# Side-chain substitutions in a minibinder against a four-helix bundle protein

The target is a four-helix bundle protein from unclassified Candidatus Omnitrophota, possibly one domain of a longer chain. The site lies on its helices and mixes nonpolar and charged side chains.

Target sequence: MDITKCKVNTALQLKQDHRFEVLDLWKKAIAYFNVISNVTQYFPEKNDSPLDQQVKESALSIPNNIARGTKSYSKEELNDSLDHAVESVASTISTLNIAREYNYLRGDLFDEVYREGKLLAKRIEIFKEQSNLNLN

Starting 69-residue minibinder: SEKLEEELVQSFIELFSGEDLSDFTLEEVRSMLEIGEIMFNNMNIPDPEDREALRKLIEAFKKAIEEKQ

Backbone model:
Amino acid sequence: MDITKCKVNTALQLKQDHRFEVLDLWKKAIAYFNVISNVTQYFPEKNDSPLDQQVKESALSIPNNIARGTKSYSKEELNDSLDHAVESVASTISTLNIAREYNYLRGDLFDEVYREGKLLAKRIEIFKEQSNLNLN
Amino acid sequence: SEKLEEELVQSFIELFSGEDLSDFTLEEVRSMLEIGEIMFNNMNIPDPEDREALRKLIEAFKKAIEEKQ
């Protein structure tokens, strides 16, 4: 079936101006993972507690869900992928808060990654809302 | 986590391999280059074919940026 150009993602093909917005969003999600990876270096080593691994996995799910959305064939599939990306931000923040409660993560570092995560989630939601307006 | 990192790199390679970069703006290719360099320098890419494909994409992006400037 050739009607969707199966090798080319619908989000990147909808509009040329939306392509930059998706690339910028994806870049920011990947940068957030780098921040998360850096702060997990401060977690005390615990043989039985893979909290650093858990938070890195949820943070990686953010750009992976955005990437999955870029392969979607419909706005519904794109929005579902973006919803999963936002849920992954929430999971990352929840796990970071647990780390802060265990004193694995200083409060000022938590505040920073919390703010960046909230901003990223807001960017994802704004992009989702713009895609739903169907302005064309 | 190693699996998720490679999945991300593979998604990037799949999305941009074989693309005609003349259709992309300078700012778009700059963003693609930034993503590629973060992945190449900071992520674990155990499959050498993926690492080589990413390296080639990065070089293609750099060349396209030079040509567009």
């Amino acid at each position: 079936m050739d009607i969707t150009k199966c090798k080319v993602n619908t989000a990147l093909q909808l509009k040329q101006d939306h392509r930059f917005e998706v690339l910028d969003l994806w870049k920011k999600a990947i940068a957030y993972f780098n921040v998360i990876s850096n702060v997990t270096q401060y977690f005390p080593e615990k043989n039985d507690s893979p909290l650093d691994q858990q938070v890195k996995e949820s943070a990686l799910s953010i750009p992976n869900n955005i990437a999955r959305g870029t392969k979607s064939y419909s706005k519904e599939e794109l929005n579902d992928s973006l919803d999963h990306a936002v849920e992954s931000v929430a999971s990352t923040i929840s796990t970071l808060n647990i780390a802060r409660e265990y004193n694995y993560l200083r409060g000022d570092l938590f505040d920073e990654v919390y703010r960046e995560g909230k901003l990223l989630a807001k960017r994802i939601e704004i992009f989702k809302e713009q895609s739903n307006l169907n302005l064309n | 986590s190693e699996k998720l990192e490679e999945e991300l790199v593979q998604s990037f390679i799949e999305l941009f391999s074989g693309e005609d970069l003349s259709d992309f703006t300078l700012e778009e290719v700059r963003s693609m280059l930034e993503i590629g360099e973060i992945m190449f320098n900071n992520m674990n890419i155990p499959d050498p074919e993926d690492r080589e494909a990413l390296r080639k994409l990065i070089e293609a992006f750099k060349k396209a940026i030079e040509e567009k400037q």

All structures and binding effects described here are computational predictions, not measurements. Each step alters the binder and is compared with the parent sequence, the best design up to that point.

## The central loop and the N-terminal end

Step 1 is F24→L/E27→Q. Loop residue F24 rests on target R19, and E27, in helix 2, on target F20. The pair is predicted to be deleterious. L24 still meets R19, but Q27 only grazes F20, and binder S1 loses its backbone hydrogen bond to target E57. Looser packing on F20 may contribute, although the two substitutions cannot be separated.

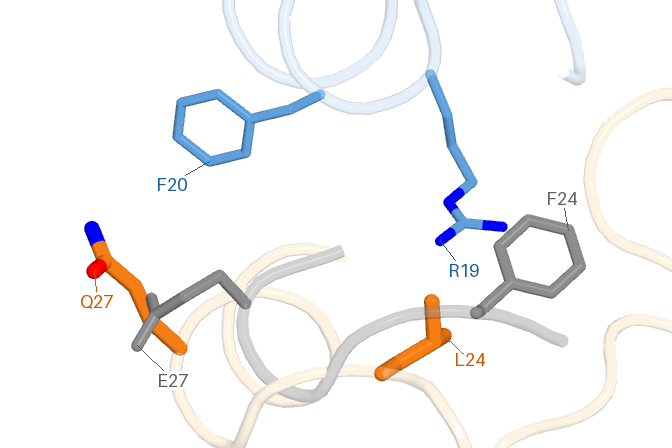
F24→L/E27→Q beside target R19 and F20, with old side chains in gray, new ones in orange and target residues in blue. Each close-up shows one of several predicted models, with close polar atoms joined by dashes; the description keeps to bonds found in a majority of the models.

Step 2, S1→M, replaces the terminal residue that makes that bond to target E57. The predicted effect is neutral, and the parent is kept. M1 retains the bond and packs against target F33, K56, E57 and L60. Contacts from a mobile chain end may be worth little.

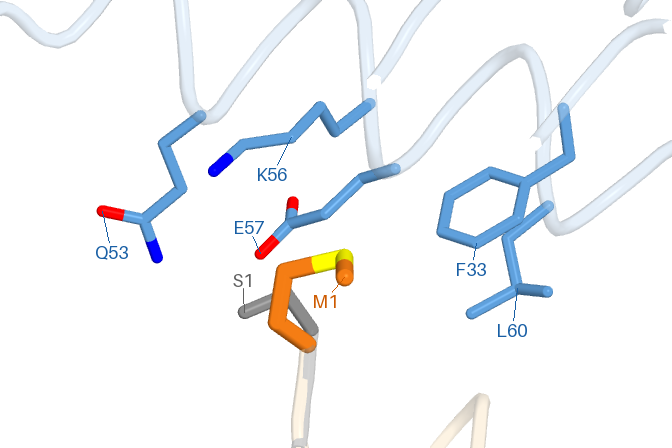
S1→M with target F33, K56, E57 and L60.

In step 3, E5→M changes a helix 1 glutamate lying against target L60. The variant scores above the parent and replaces it. M5 keeps L60 and also reaches target F33. A flexible nonpolar side chain, anchored in a helix, probably suits this hydrophobic pair better than a carboxylate.

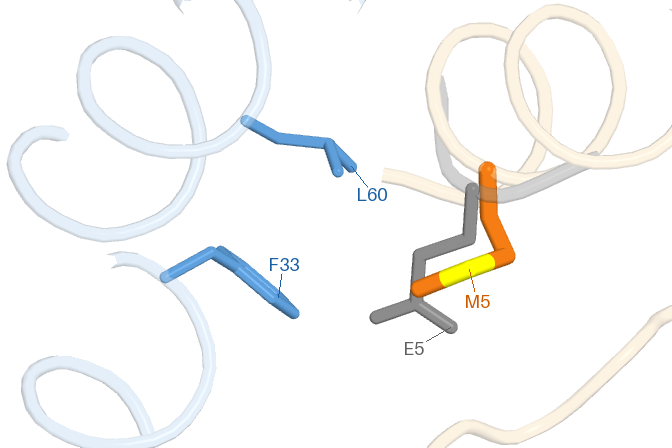
E5→M with target F33 and L60.

## Helix 2 and the preceding loop

Step 4 is I38→M/N42→R, where I38 packs on target I30 and N42 on target N34. The combination is predicted to be beneficial and joins E5→M in the parent sequence. M38 spans target K27, I30 and A31, whereas R42 only brushes target N34 and N38. Methionine's longer reach is a plausible explanation, but neither substitution is tested alone.

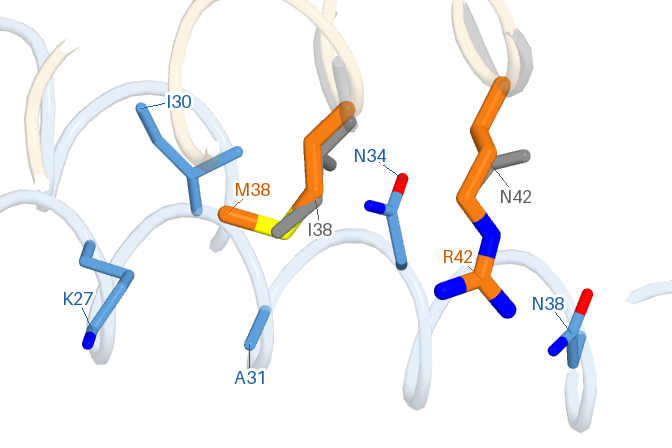
I38→M/N42→R with target K27, I30, A31, N34 and N38.

Step 5, E28→S, shortens a residue that packs against target R19, F20 and L23 and forms a salt bridge with R19. It scores far below the parent, and no reliable complex is modelled. Serine presumably lacks both the charge to pair with arginine and the length to cover its neighbors.

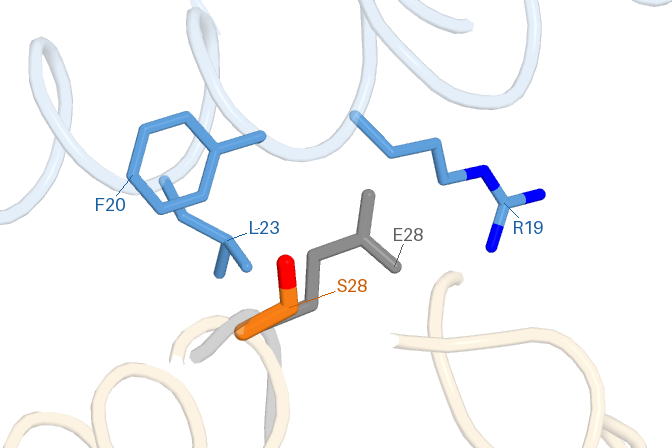
E28→S with target R19, F20 and L23.

Step 6 makes D23→E in the loop, where the backbone hydrogen-bonds to target R19. The prediction is essentially unchanged, so D23 stays. E23 makes the same bond, as expected for a contact that does not use the side chain.

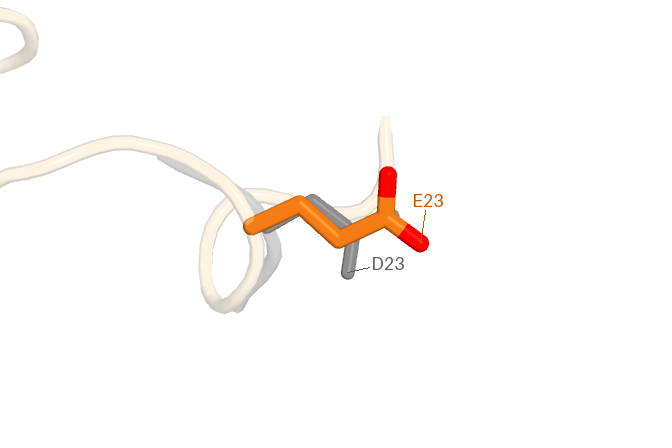
Close-up of D23→E, with no target residue near enough to be drawn.

## Contacts around target N64 and I30

Step 7 combines E7→K/M38→K. E7, in helix 1, lies on target N64 and pairs with target R68, while M38 covers target K27, I30 and A31. The pair is predicted to be strongly deleterious, leaving the binder's placement uncertain. Either lysine could be responsible: K7 would put like charge beside R68, and K38 would bring it to a largely nonpolar patch next to K27.

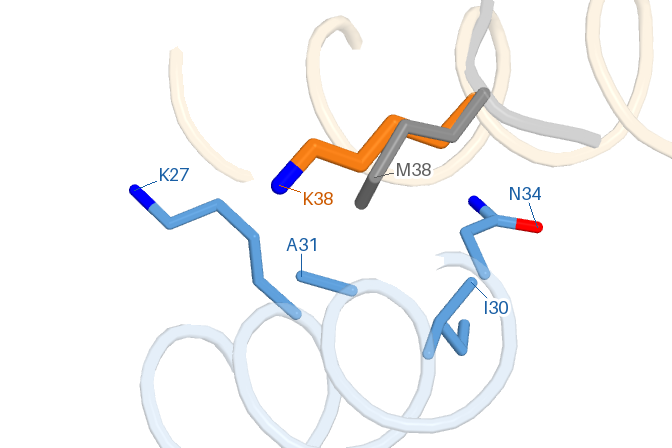
M38→K, laid onto the parent's pose, with target K27, I30, A31 and N34.

In step 8, L4→F/E7→Y, that glutamate changes along with L4, which packs on target E57 and L60 and has a backbone hydrogen bond to target N64. This variant falls well below the parent and yields no dependable binding mode. The rings may crowd the target helix, and tyrosine cannot replace the salt bridge to R68.

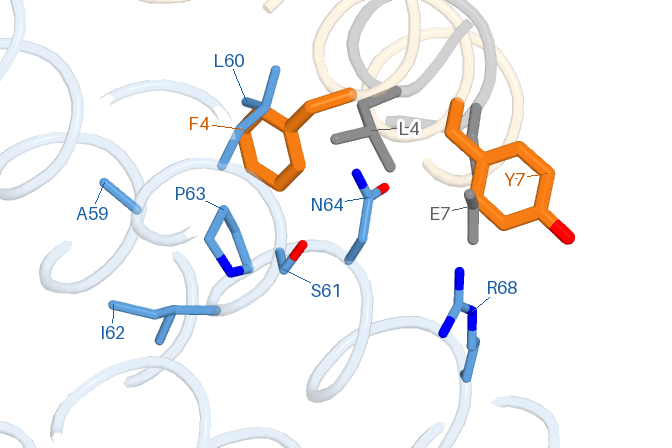
L4→F/E7→Y, laid onto the parent's pose, with target L60, P63, N64 and R68.

## The patch from target R19 to N34

Step 9, F24→Y, adds a hydroxyl to the ring resting on target R19. It is predicted to be neutral and is not retained. Y24 packs on R19 as before, and binder S11 gains contact with target W26. Either ring appears adequate against this arginine.

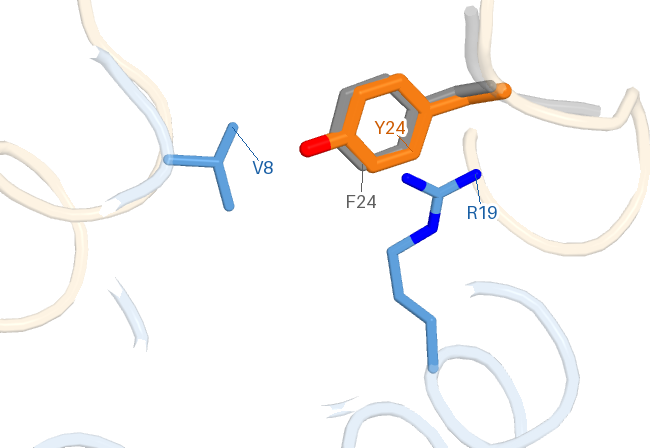
F24→Y with target V8 and R19.

Step 10 is D23→G/E34→K. D23 makes the backbone bond to target R19, and E34 packs against target K27 and forms a salt bridge with it. A large drop is predicted. The binder shifts: G23 barely reaches target F20, K34 has no stable partner, and binder E28 no longer packs on R19, although binder D20 picks up a backbone bond to it. Repulsion from K27 and a looser loop are both possible causes.

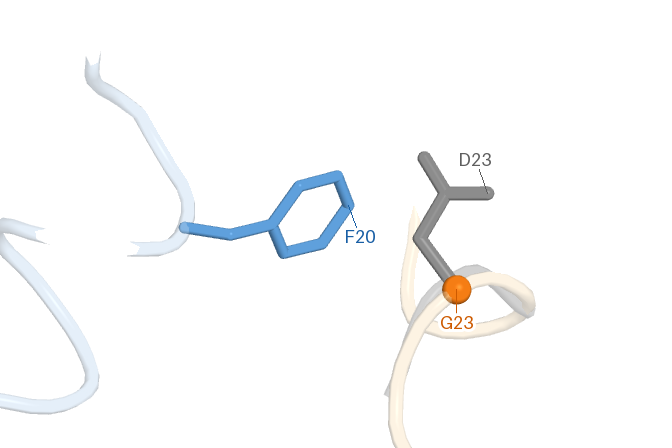
D23→G beside target F20, with the parent laid onto the new pose.

Step 11, S31→N/R42→K, alters two lightly engaged helix 2 residues, S31 near target F20, L23 and K27, and R42 near target N34 and N38. The variant scores level with the parent, which stands. N31 packs against and hydrogen-bonds to K27, and K42 packs on N34. These polar contacts may only replace interactions with water.

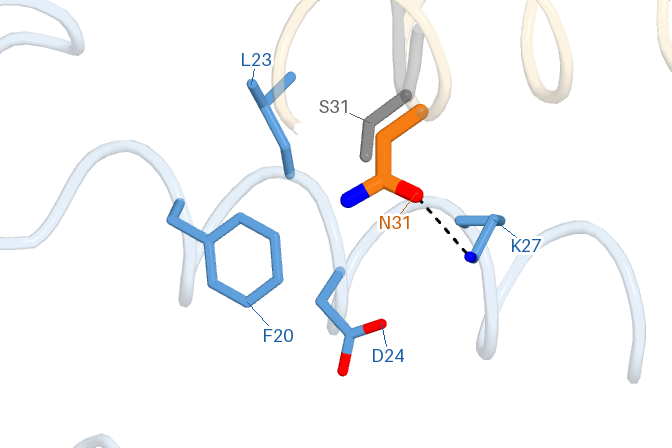
S31→N with target F20, L23, D24 and K27.

## The surface around target W26 and F20

Step 12, L15→K, replaces a helix 1 leucine packed on target W26. The substitution is predicted to be highly deleterious, with no convincing complex. It likely trades hydrophobic cover of the tryptophan for a charge close to target K71.

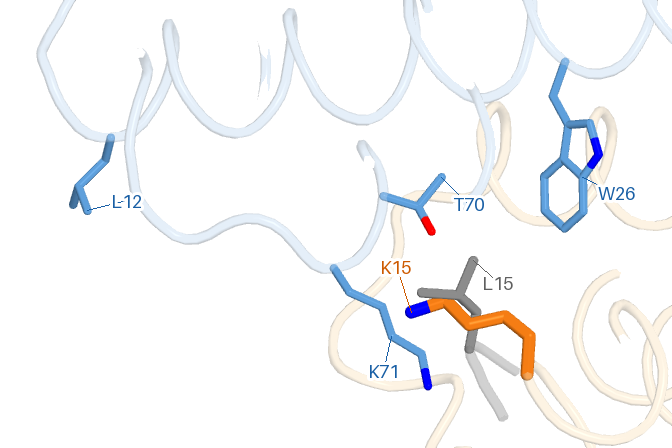
L15→K with target L12, W26, T70 and K71.

Step 13 is E27→F/E34→L, at the glutamates contacting target F20 and K27, respectively. It scores far below the parent. F27 still packs on F20, but L34 makes no lasting contact. As in step 10, the salt bridge to K27 is lost, suggesting that it matters, though neither step isolates it.

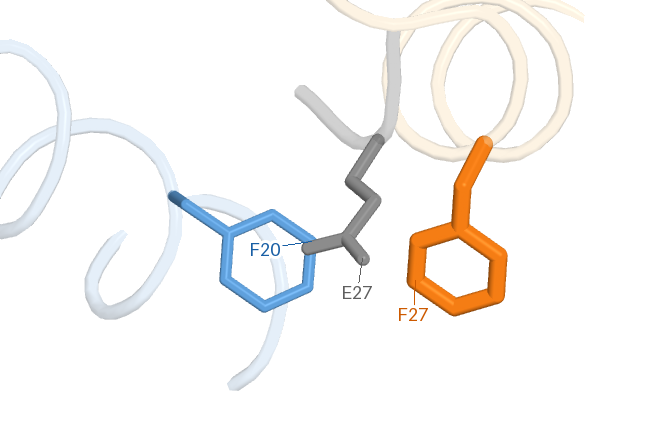
E27→F with target F20.

Step 14 pairs L8→K/F24→I. L8 sits among target W26, I30, P63 and N64, with a backbone bond to N64, and F24 rests on target R19. The predicted effect is severely deleterious, and the binder finds no well-defined position. Burying a charge at position 8 is the likelier cause, but I24 may contribute.

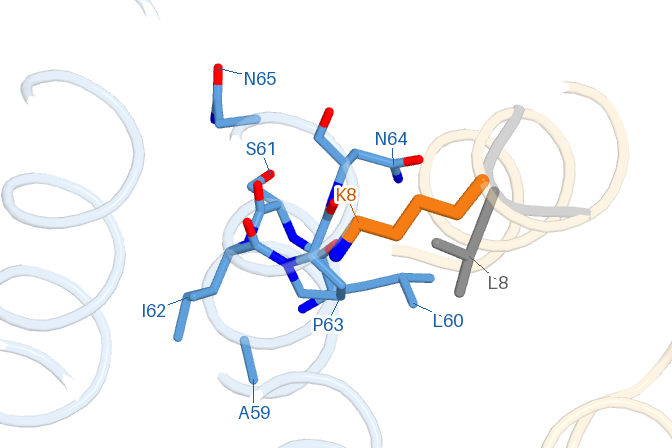
L8→K, laid onto the parent's pose, with target L60, P63 and N64.

## Positions near target L23 and I30

Step 15, F16→Y, modifies a helix 1 ring packed on target L12 and L23. The outcome is predicted to be neutral, and F16 is kept. Y16 holds L23 and exchanges L12 for target W26, while binder S11 and I35 gain contacts with W26 and L23, respectively. The packing seems rearranged rather than improved.

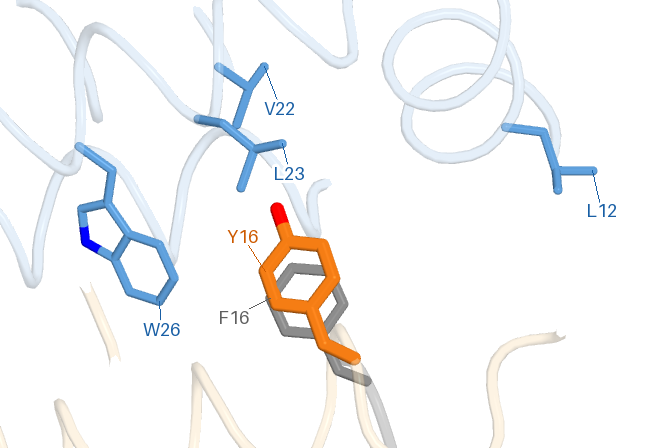
F16→Y with target L12, V22, L23 and W26.

Step 16, S31→G, removes a side chain that only skims target F20, L23 and K27. The variant scores far below the parent. G31 has no persistent target contact, but so small a loss hardly explains the result. Glycine may instead destabilize helix 2, which would fit the tolerance of asparagine in step 11.

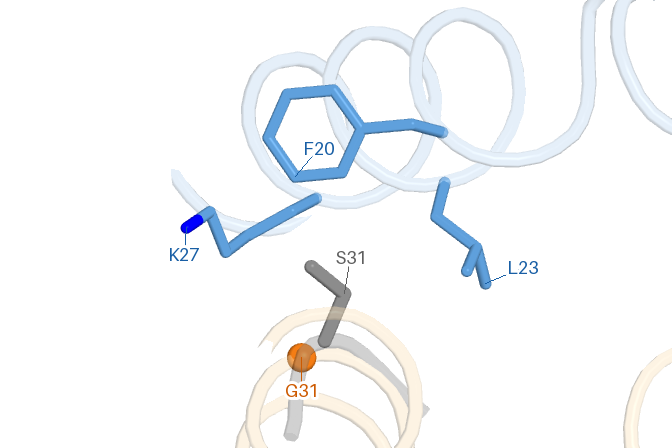
S31→G with target F20, L23 and K27.

Step 17 is M32→I/M39→F in helix 2, where M32 packs on target L23 and M39 grazes target I30. The pair is predicted to be deleterious. I32 keeps L23 and F39 packs on I30, but binder E27 loses target F20 and binder M38 loses target A31. The stiffer side chains may seat the helix less well.

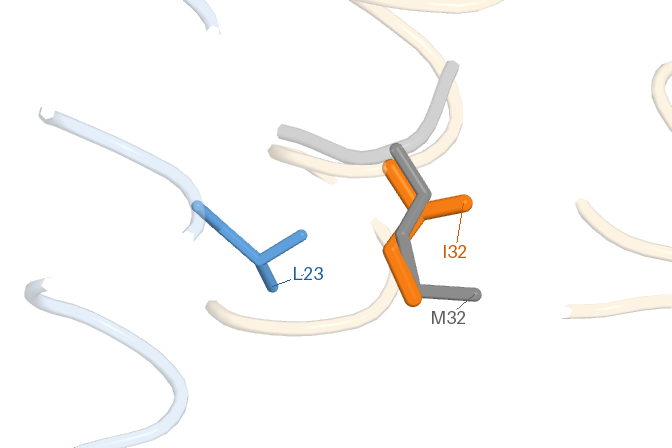
M32→I with target L23.

## The complete interface

The best design is the parent from step 4, carrying E5→M/I38→M/N42→R. It scores above the starting sequence, and its interface is predicted with confidence.

Final sequence: SEKLMEELVQSFIELFSGEDLSDFTLEEVRSMLEIGEMMFNRMNIPDPEDREALRKLIEAFKKAIEEKQ

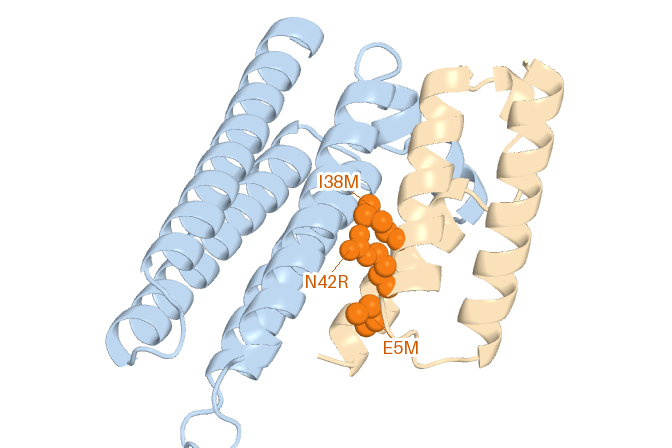
The final complex, with the target in pale blue, the binder in pale orange and side chains that differ from the start as orange spheres.

The predictions favor a nonpolar center, with binder L8, F12 and L15 around target W26 and an aromatic residue at 16 against target L23. Methionine suits position 5, against target F33 and L60, and probably position 38, across target K27, I30 and A31.

Around this center, they favor acidic residues facing the target's basic ones. The evidence is clearest for binder E28 with target R19. E34 with target K27 and E7 with target R68 are supported only by paired substitutions. Phenylalanine or tyrosine serves at binder positions 16 and 24, aspartate or glutamate at 23, and a larger residue at 1 adds contacts without predicted benefit.

The models argue against lysine at binder position 15, serine at 28 and glycine at 31. With less certainty, they also disfavor lysine at 8 or 38 and the loss of the acid at 7 or 34.